# Mutating a minibinder against a collagen triple helix repeat-containing protein

The binder covers a patch of strands and loops on a collagen triple helix repeat-containing protein from Pseudomonadota. This surface mixes charged and nonpolar side chains and includes the target's C-terminal tail.

Target sequence: MTDLLIVQEVEILAEEAQDSVLVEQVEETEIVELGQQGPPGRPGEPGPAGGSSVQRTAGTNLSALLAVYELNGVVRALSADDALHIDLLVGITLTAAQAGELVNVQRLGAIEDPGWNWVPGRVYLGANGALTQAPPTSGFDLLIGSATSTTRIALNLQDPISLE

Starting 80-residue binder: SRILERAYREAERILGGREPALLEEMREVVEAMRGPSTDPARDQMREAEREAKASPYKKESREAMKVFRRAFKEAVKAEQ

The two are predicted to dock like this:
């Protein structure tokens, strides 16, 4: 009743209409066929293998590689001094989006970007969603993770420490 | 840092023998702040916050953390 109904196990998702039943086939869009379509114009990219990112709606224009918080169905860039939203961080954007469009957001695993030039060491939240290696002395100390190479951050999102 | 050490002693008084694990986490913060980087002290501060949240002595832990957190802010500011 368990492993053998792998076909339906993701009951997790389906409650159907709502009450449950079934689920019978889940076709996830993270199937690689997305990459075969030619990406230009696609809303958001699928996450890395393993499904480490999710799609959200941008509440403002957003670039990639920003820390964002979610409130009222949309995500916006989070600043380290934003006490109202500092507990609402949901992850780092992987794609750019205009307001109203979908944006991919990752909160687990690692992100790699060839434009980065980190020194191995810790990475924190800075202003306006930016990531910084300067340890904060005011606002909130929110650890994003560690740069494990010049172009790669291993995410380790932690609760903020208040420095107000 | 002298401010953090004073806050540690006040937190010890507030806890009144309760929560020896939380007090030990605070002591680790004080020790880590003596190093050249504030990163280890910030890591230990996160552990102290978690220990305080899990404490059955909610009032004492909250007050002790309030005093200690204020001093931590001043200490990290002074290191920069």
């Amino acid at each position: 009743m368990t492993d053998l109904l792998i076909v339906q196990e993701v009951e997790i998702l389906a409650e159907e209409a709502q009450d449950s039943v079934l689920v019978e086939q889940v076709e996830e869009t993270e199937i690689v066929e997305l990459g075969q379509q030619g990406p230009p114009g696609r809303p958001g990219e699928p996450g890395p293998a393993g499904g480490s990112s999710v799609q959200r709606t941008a509440g403002t224009n957003l670039s990639a590689l920003l820390a964002v918080y979610e409130l009222n169905g949309v995500v916006r860039a989070l600043s380290a001094d934003d006490a109202l939203h500092i507990d609402l961080l949901v992850g780092i954007t992987l794609t750019a989006a205009q307001a109203g469009e979908l944006v991919n957001v990752q909160r687990l695993g690692a992100i790699e970007d060839p434009g980065w030039n980190w020194v191995p060491g810790r990475v924190y939240l800075g202003a306006n969603g930016a990531l910084t290696q300067a340890p904060p002395t005011s606002g909130f100390d929110l650890l994003i993770g560690s740069a494990t190479s010049t172009t790669r951050i291993a995410l380790n999102l932690q609760d903020p420490i208040s420095l107000e | 840092s002298r401010i953090l050490e004073r806050a540690y002693r006040e937190a010890e008084r507030i806890l009144g023998g309760r929560e020896p694990a939380l007090l030990e986490e605070m002591r680790e913060v004080v020790e880590a702040m003596r190093g050249p980087s504030t990163d280890p002290a910030r890591d230990q501060m996160r552990e102290a916050e978690r220990e305080a949240k899990a404490s059955p002595y909610k009032k004492e832990s909250r007050e002790a953390m309030k005093v200690f957190r204020r001093a931590f802010k001043e200490a990290v500011k002074a290191e920069q």

Every structure and outcome here reflects a computer model's view of the interface, not a laboratory measurement. Each round mutates the running best, initially the starting binder.

## V76L

Is V76L predicted to outperform the starting binder?

Yes, and it becomes the running best. In helix 4, the binder's V76 only grazes target P136 and T137, whereas leucine rests against target L163. The longer side chain probably reaches a nonpolar partner that valine misses.

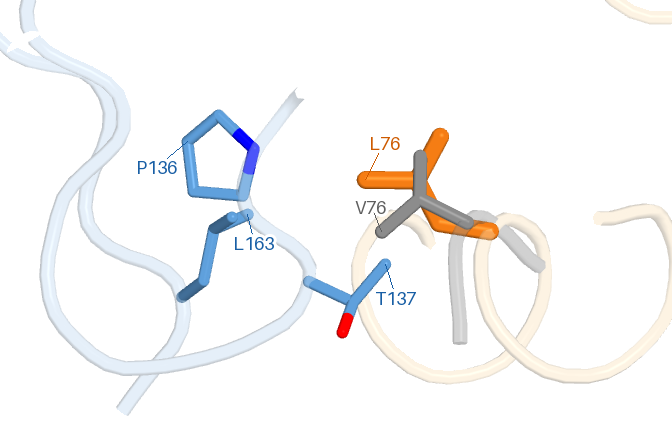
V76L with target P136, T137 and L163, showing the old side chain in gray, the new in orange and target residues in blue. Throughout, dashed lines are the polar contacts of just the one model drawn; the description keeps to bonds found in a majority of the models.

## R42E+R50Q

Is binding impaired by R42E+R50Q?

Yes, predicted binding falls sharply, and the pair is dropped. In helix 3, binder R42 touches target P135, hydrogen-bonds to the P136 backbone and forms a salt bridge with D141. Binder R50 hydrogen-bonds to target Q158. The variant cannot be placed reliably; repulsion between E42 and target D141 is one plausible cause.

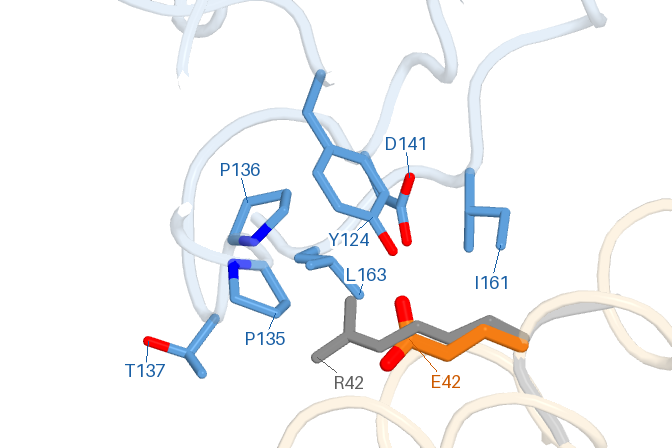
R42E overlaid on the earlier pose, with target residues including P135, P136 and D141.

## P40R+K73R+L76V

Should I worry that P40R+K73R+L76V might wreck binding?

Yes, binding is predicted to worsen greatly, so the running best stands. Binder P40, in helix 3, has no stable contact, while K73 and L76 both meet target L163. The variant has no dependable placement. Restoring valine undoes the earlier gain, but the three effects cannot be separated.

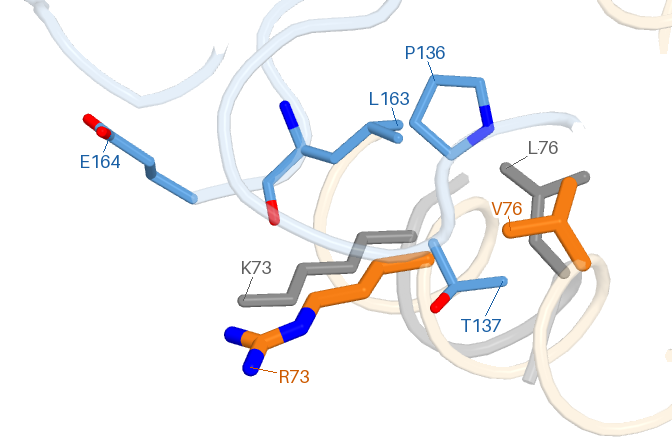
K73R and L76V with target P136, T137, L163 and E164.

## R6E+E79A

Is binding enhanced by R6E+E79A?

Yes, according to the prediction, and both mutations carry forward. Neither binder position, in helices 1 and 4 respectively, holds a steady contact with the target before or after, so contacts do not explain the gain.

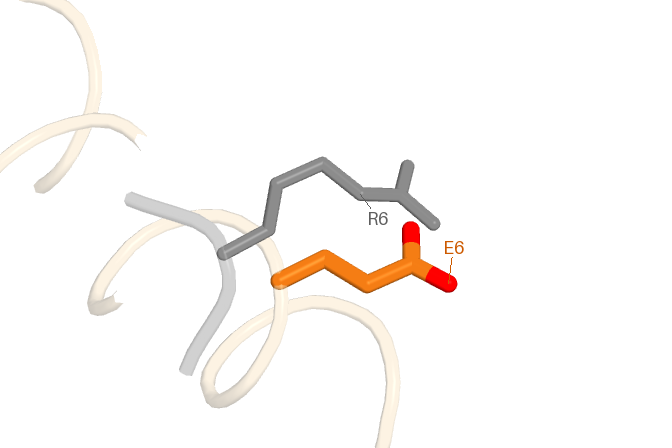
R6E, with no target residue close enough to draw.

## D39S+F72H

Does D39S+F72H favor binding or disfavor it?

It strongly disfavors modelled binding and is discarded. Binder D39, in helix 3, forms a salt bridge with target R122 and a hydrogen bond with Y124. Binder F72, in helix 4, lies against target I161 and L163. Serine removes a charge and histidine adds polarity at a greasy contact; either might explain why no clear binding arrangement emerges.

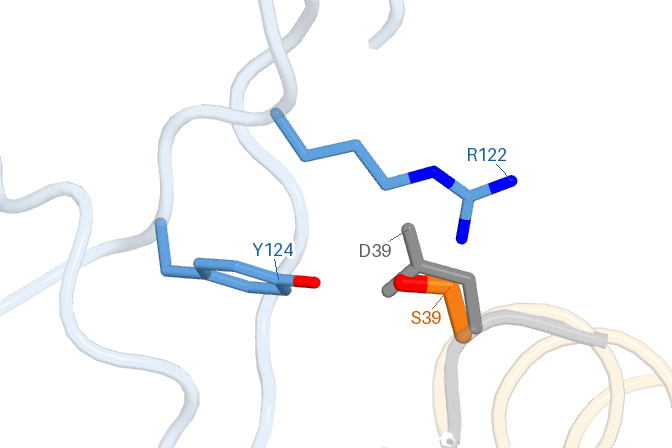
D39S overlaid on the earlier pose, with target R122 and Y124.

## D39L+D43L+E49Q

Does D39L+D43L+E49Q improve binding, or is it a liability?

It is a large predicted liability and is not kept. Along helix 3, binder D39 and D43 both pair with target R122, while E49 skims target I161 and S162. The variant's placement is uncertain, possibly because leucines cannot balance the arginine's charge.

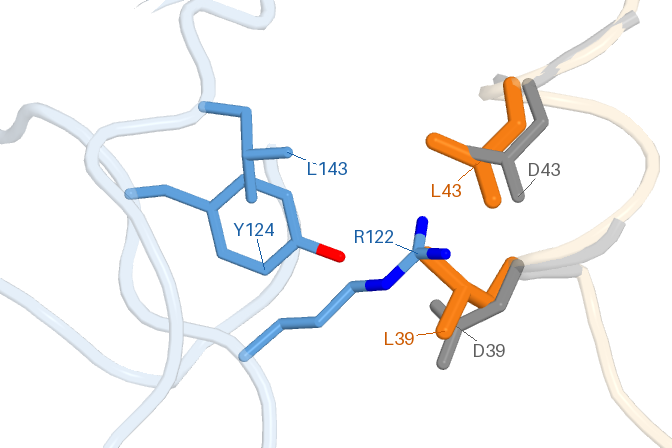
D39L and D43L overlaid on the earlier pose, with target R122, Y124 and L143.

## R42E+R46P+L76F

Does R42E+R46P+L76F outperform the running best?

No, it is predicted to underperform badly and is set aside. Binder R42 and R46 both form salt bridges with target D141, and binder L76 meets target L163. With no trustworthy complex to inspect, charge reversal, a proline disrupting helix 3 and a bulkier ring at 76 all remain suspects.

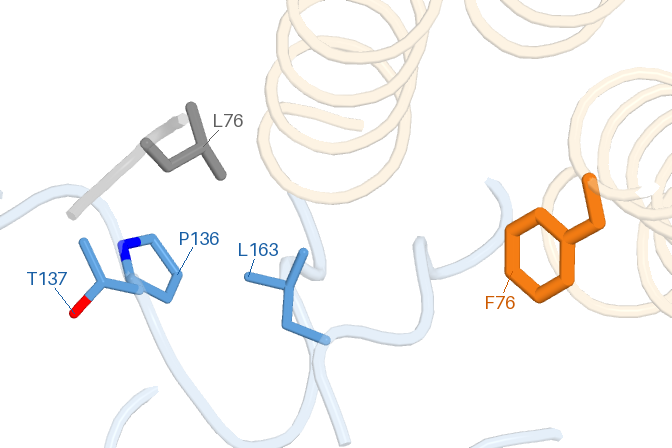
L76F overlaid on the earlier pose, with target P136, T137 and L163.

## E25A

Is binding impaired by E25A?

Not at all; predicted binding is enhanced, and A25 joins the running best. This helix 2 position makes no lasting target contact as either residue. The gain belongs to this one mutation, but the contacts offer no reason for it.

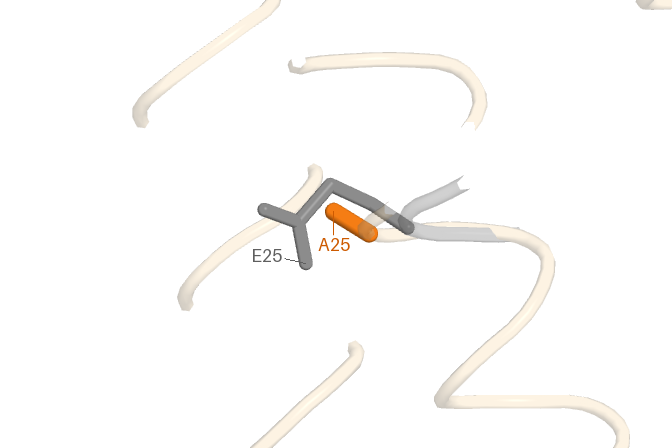
E25A, with no target residue near enough to show.

## E49V+R50N+F72M

Is E49V+R50N+F72M cause for concern?

Yes, binding is expected to be far worse, so nothing carries forward. Binder E49 brushes the target's tail, R50 hydrogen-bonds to target Q158, and F72 covers target I161 and L163. The model cannot settle on a placement. Asparagine may be too short, or methionine a poor substitute for the flat ring.

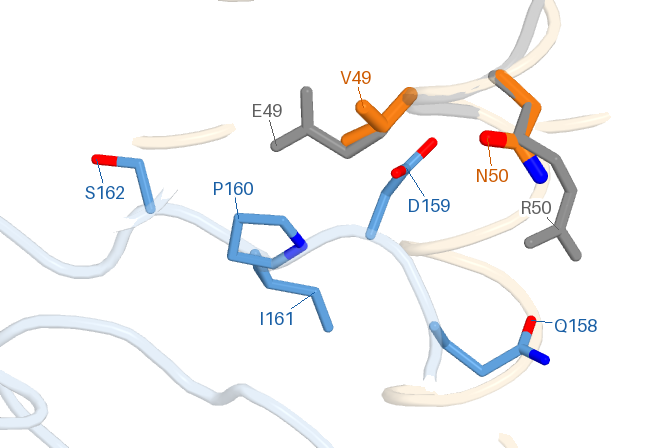
E49V and R50N overlaid on the earlier pose, with target Q158 through S162.

## S37A+E49Q

Is binding enhanced by S37A+E49Q?

Yes, computed binding improves, making this the running best. Binder loop position 37 has no steady contact either way. Where E49 only brushes the tail, Q49 hydrogen-bonds to the backbone of target P160 and S162. An amide can donate hydrogen bonds that a carboxylate cannot, a likely benefit, though neither mutation is tested alone.

Elsewhere, binder R46 trades its contacts with target D141 and L143 for a hydrogen bond to the D159 backbone. Binder K73 gains target S138, and binder F72 loses target I161.

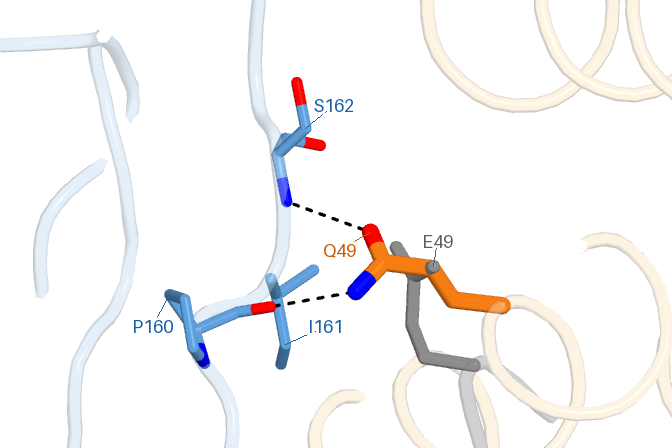
E49Q with target P160, I161 and S162.

## Q49D+K73I

Does Q49D+K73I favor binding or disfavor it?

It disfavors predicted binding and is dropped. Binder D49 loses glutamine's backbone hydrogen bonds, plausibly because it is shorter and has no side-chain donor. Binder position 73 also shifts from target T137 and S138 to L163 and E164, so either mutation could contribute.

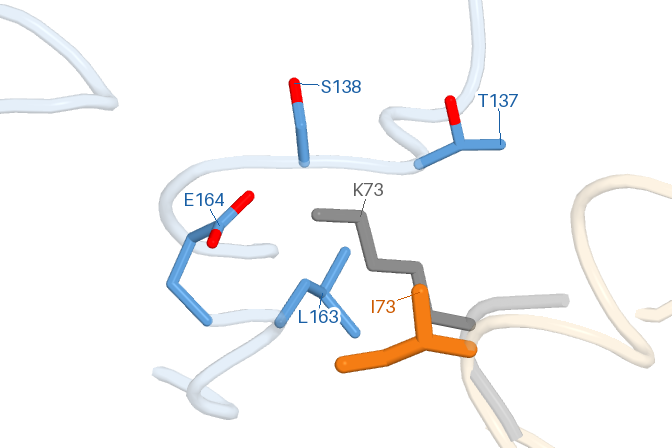
K73I with target T137, S138, L163 and E164.

## M45I+R69H+L76Y

Does M45I+R69H+L76Y improve binding, or is it a liability?

The model makes it a severe liability, and the running best stays. All three original residues hold the target's tail: M45 from helix 3 at I161, R69 from helix 4 at S162 and L163, and L76 at L163. No convincing complex results. Branching at 45, shorter reach at 69 or added bulk at 76 could spoil the fit.

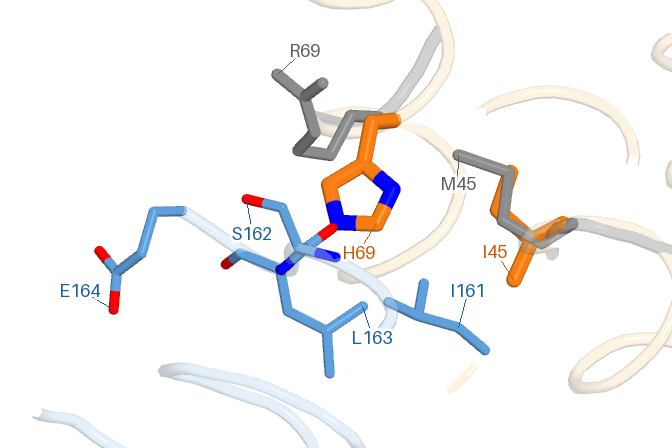
R69H and M45I overlaid on the earlier pose, with target I161 through E164.

## D39L+K77R

Does D39L+K77R outperform the running best?

No, it falls far short in the prediction and is discarded. Binder D39 engages target R122 and Y124, while K77, in helix 4, leans on target T137. The variant's position is unresolved. Every variant replacing D39 fares poorly, suggesting that its carboxylate matters, although other mutations always accompany the change.

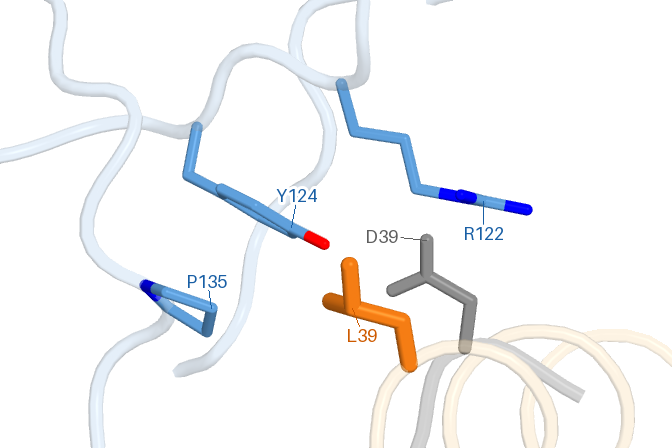
D39L with target R122, Y124 and P135.

## R42F+Q80I

Is binding impaired by R42F+Q80I?

Yes, modelled binding is heavily impaired, and neither mutation stays. Phenylalanine cannot reproduce binder R42's salt bridge to target D141 or its hydrogen bond to the P136 backbone. The binder's terminal Q80 hardly reaches target T137, making R42F the likelier cause, though there is no reliable structure to check.

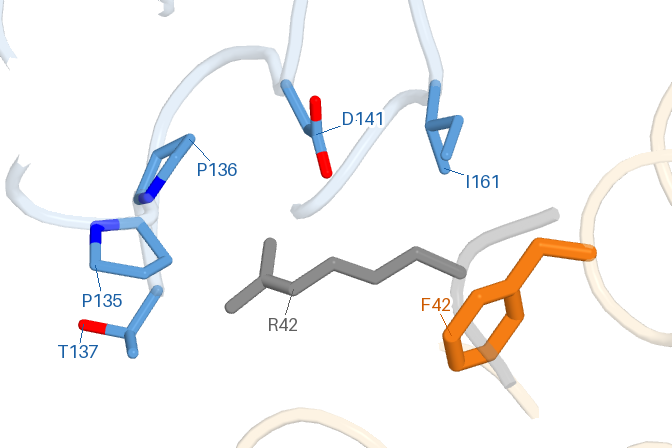
R42F overlaid on the earlier pose, with target residues including P135, P136 and D141.

## E19D+M26L+K73R

Should I worry about E19D+M26L+K73R?

No, it is predicted to enhance binding, and all three carry forward. Binder K73 lies against target T137 and S138, whereas R73 hydrogen-bonds to the target's L163 backbone. Arginine's reach and extra donors may help. Binder positions 19, in a loop, and 26, in helix 2, have no persistent contacts but could contribute indirectly.

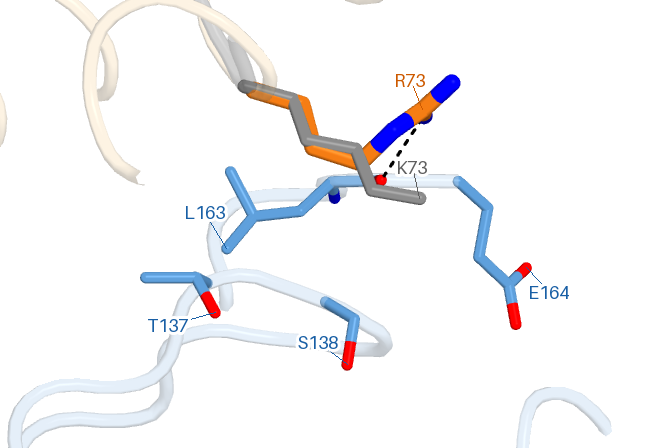
K73R with target T137, S138, L163 and E164.

## R69K+A78E

Is binding enhanced by R69K+A78E?

No, predicted binding is diminished, and the pair is not kept. Binder K69 retains arginine's contacts with target S162, L163 and E164, adding hydrogen bonds to S162 and the E164 backbone. Binder R73 also gains a bond to that backbone, and position 78, in helix 4, has no steady contact either way. These contacts leave the decline unexplained.

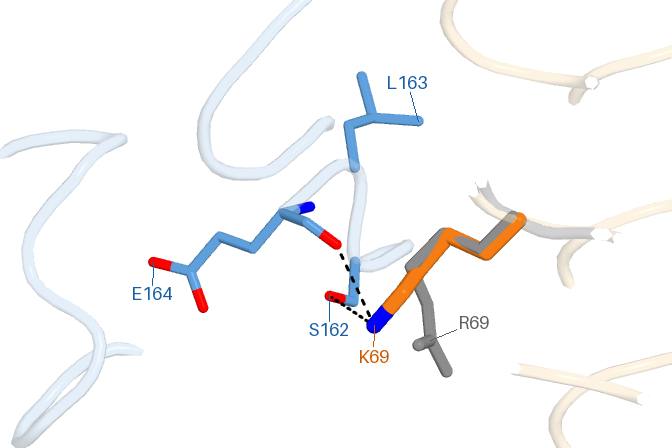
R69K with target S162, L163 and E164.

## R6E+E19D+E25A+M26L+S37A+E49Q+K73R+V76L+E79A

Which design ranks highest overall?

The round 15 design does, with a confidently modelled interface and far better predicted binding than the start.

Its sequence: SRILEEAYREAERILGGRDPALLEALREVVEAMRGPATDPARDQMREAQREAKASPYKKESREAMKVFRRAFREALKAAQ

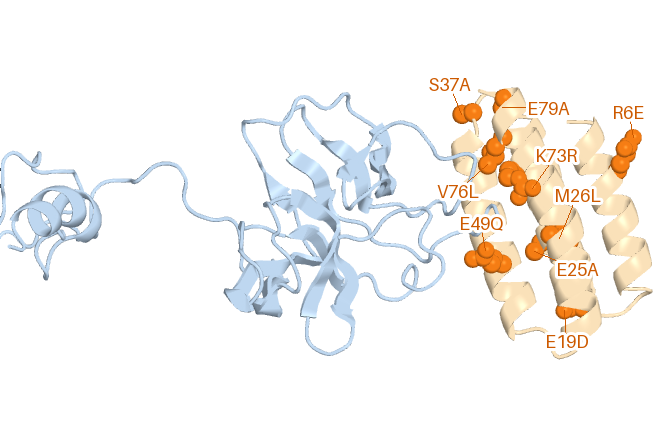
The final complex, with the target pale blue, the binder pale orange and side chains that differ from the start as orange spheres.

## What does this target want from a binder?

The predictions favor complementary charges along binder helix 3: acidic D39 and D43 facing target R122, R42 facing target D141, and R50 facing target D159. Along the target's tail, they favor hydrogen-bond donors for the backbone (binder R46, Q49 and R73), with the long R69 alongside. Nonpolar side chains complete the fit, with binder M45 against target I161, and binder F72 and L76 against target L163.

They disfavor variants that remove the charge of D39, replace R42 or F72, put an acid at 49 or proline at 46, or swap L76 for valine or an aromatic residue. Among these interface preferences, only leucine over valine at 76 is tested alone; the rest are inferred from modelled contacts and combined mutations.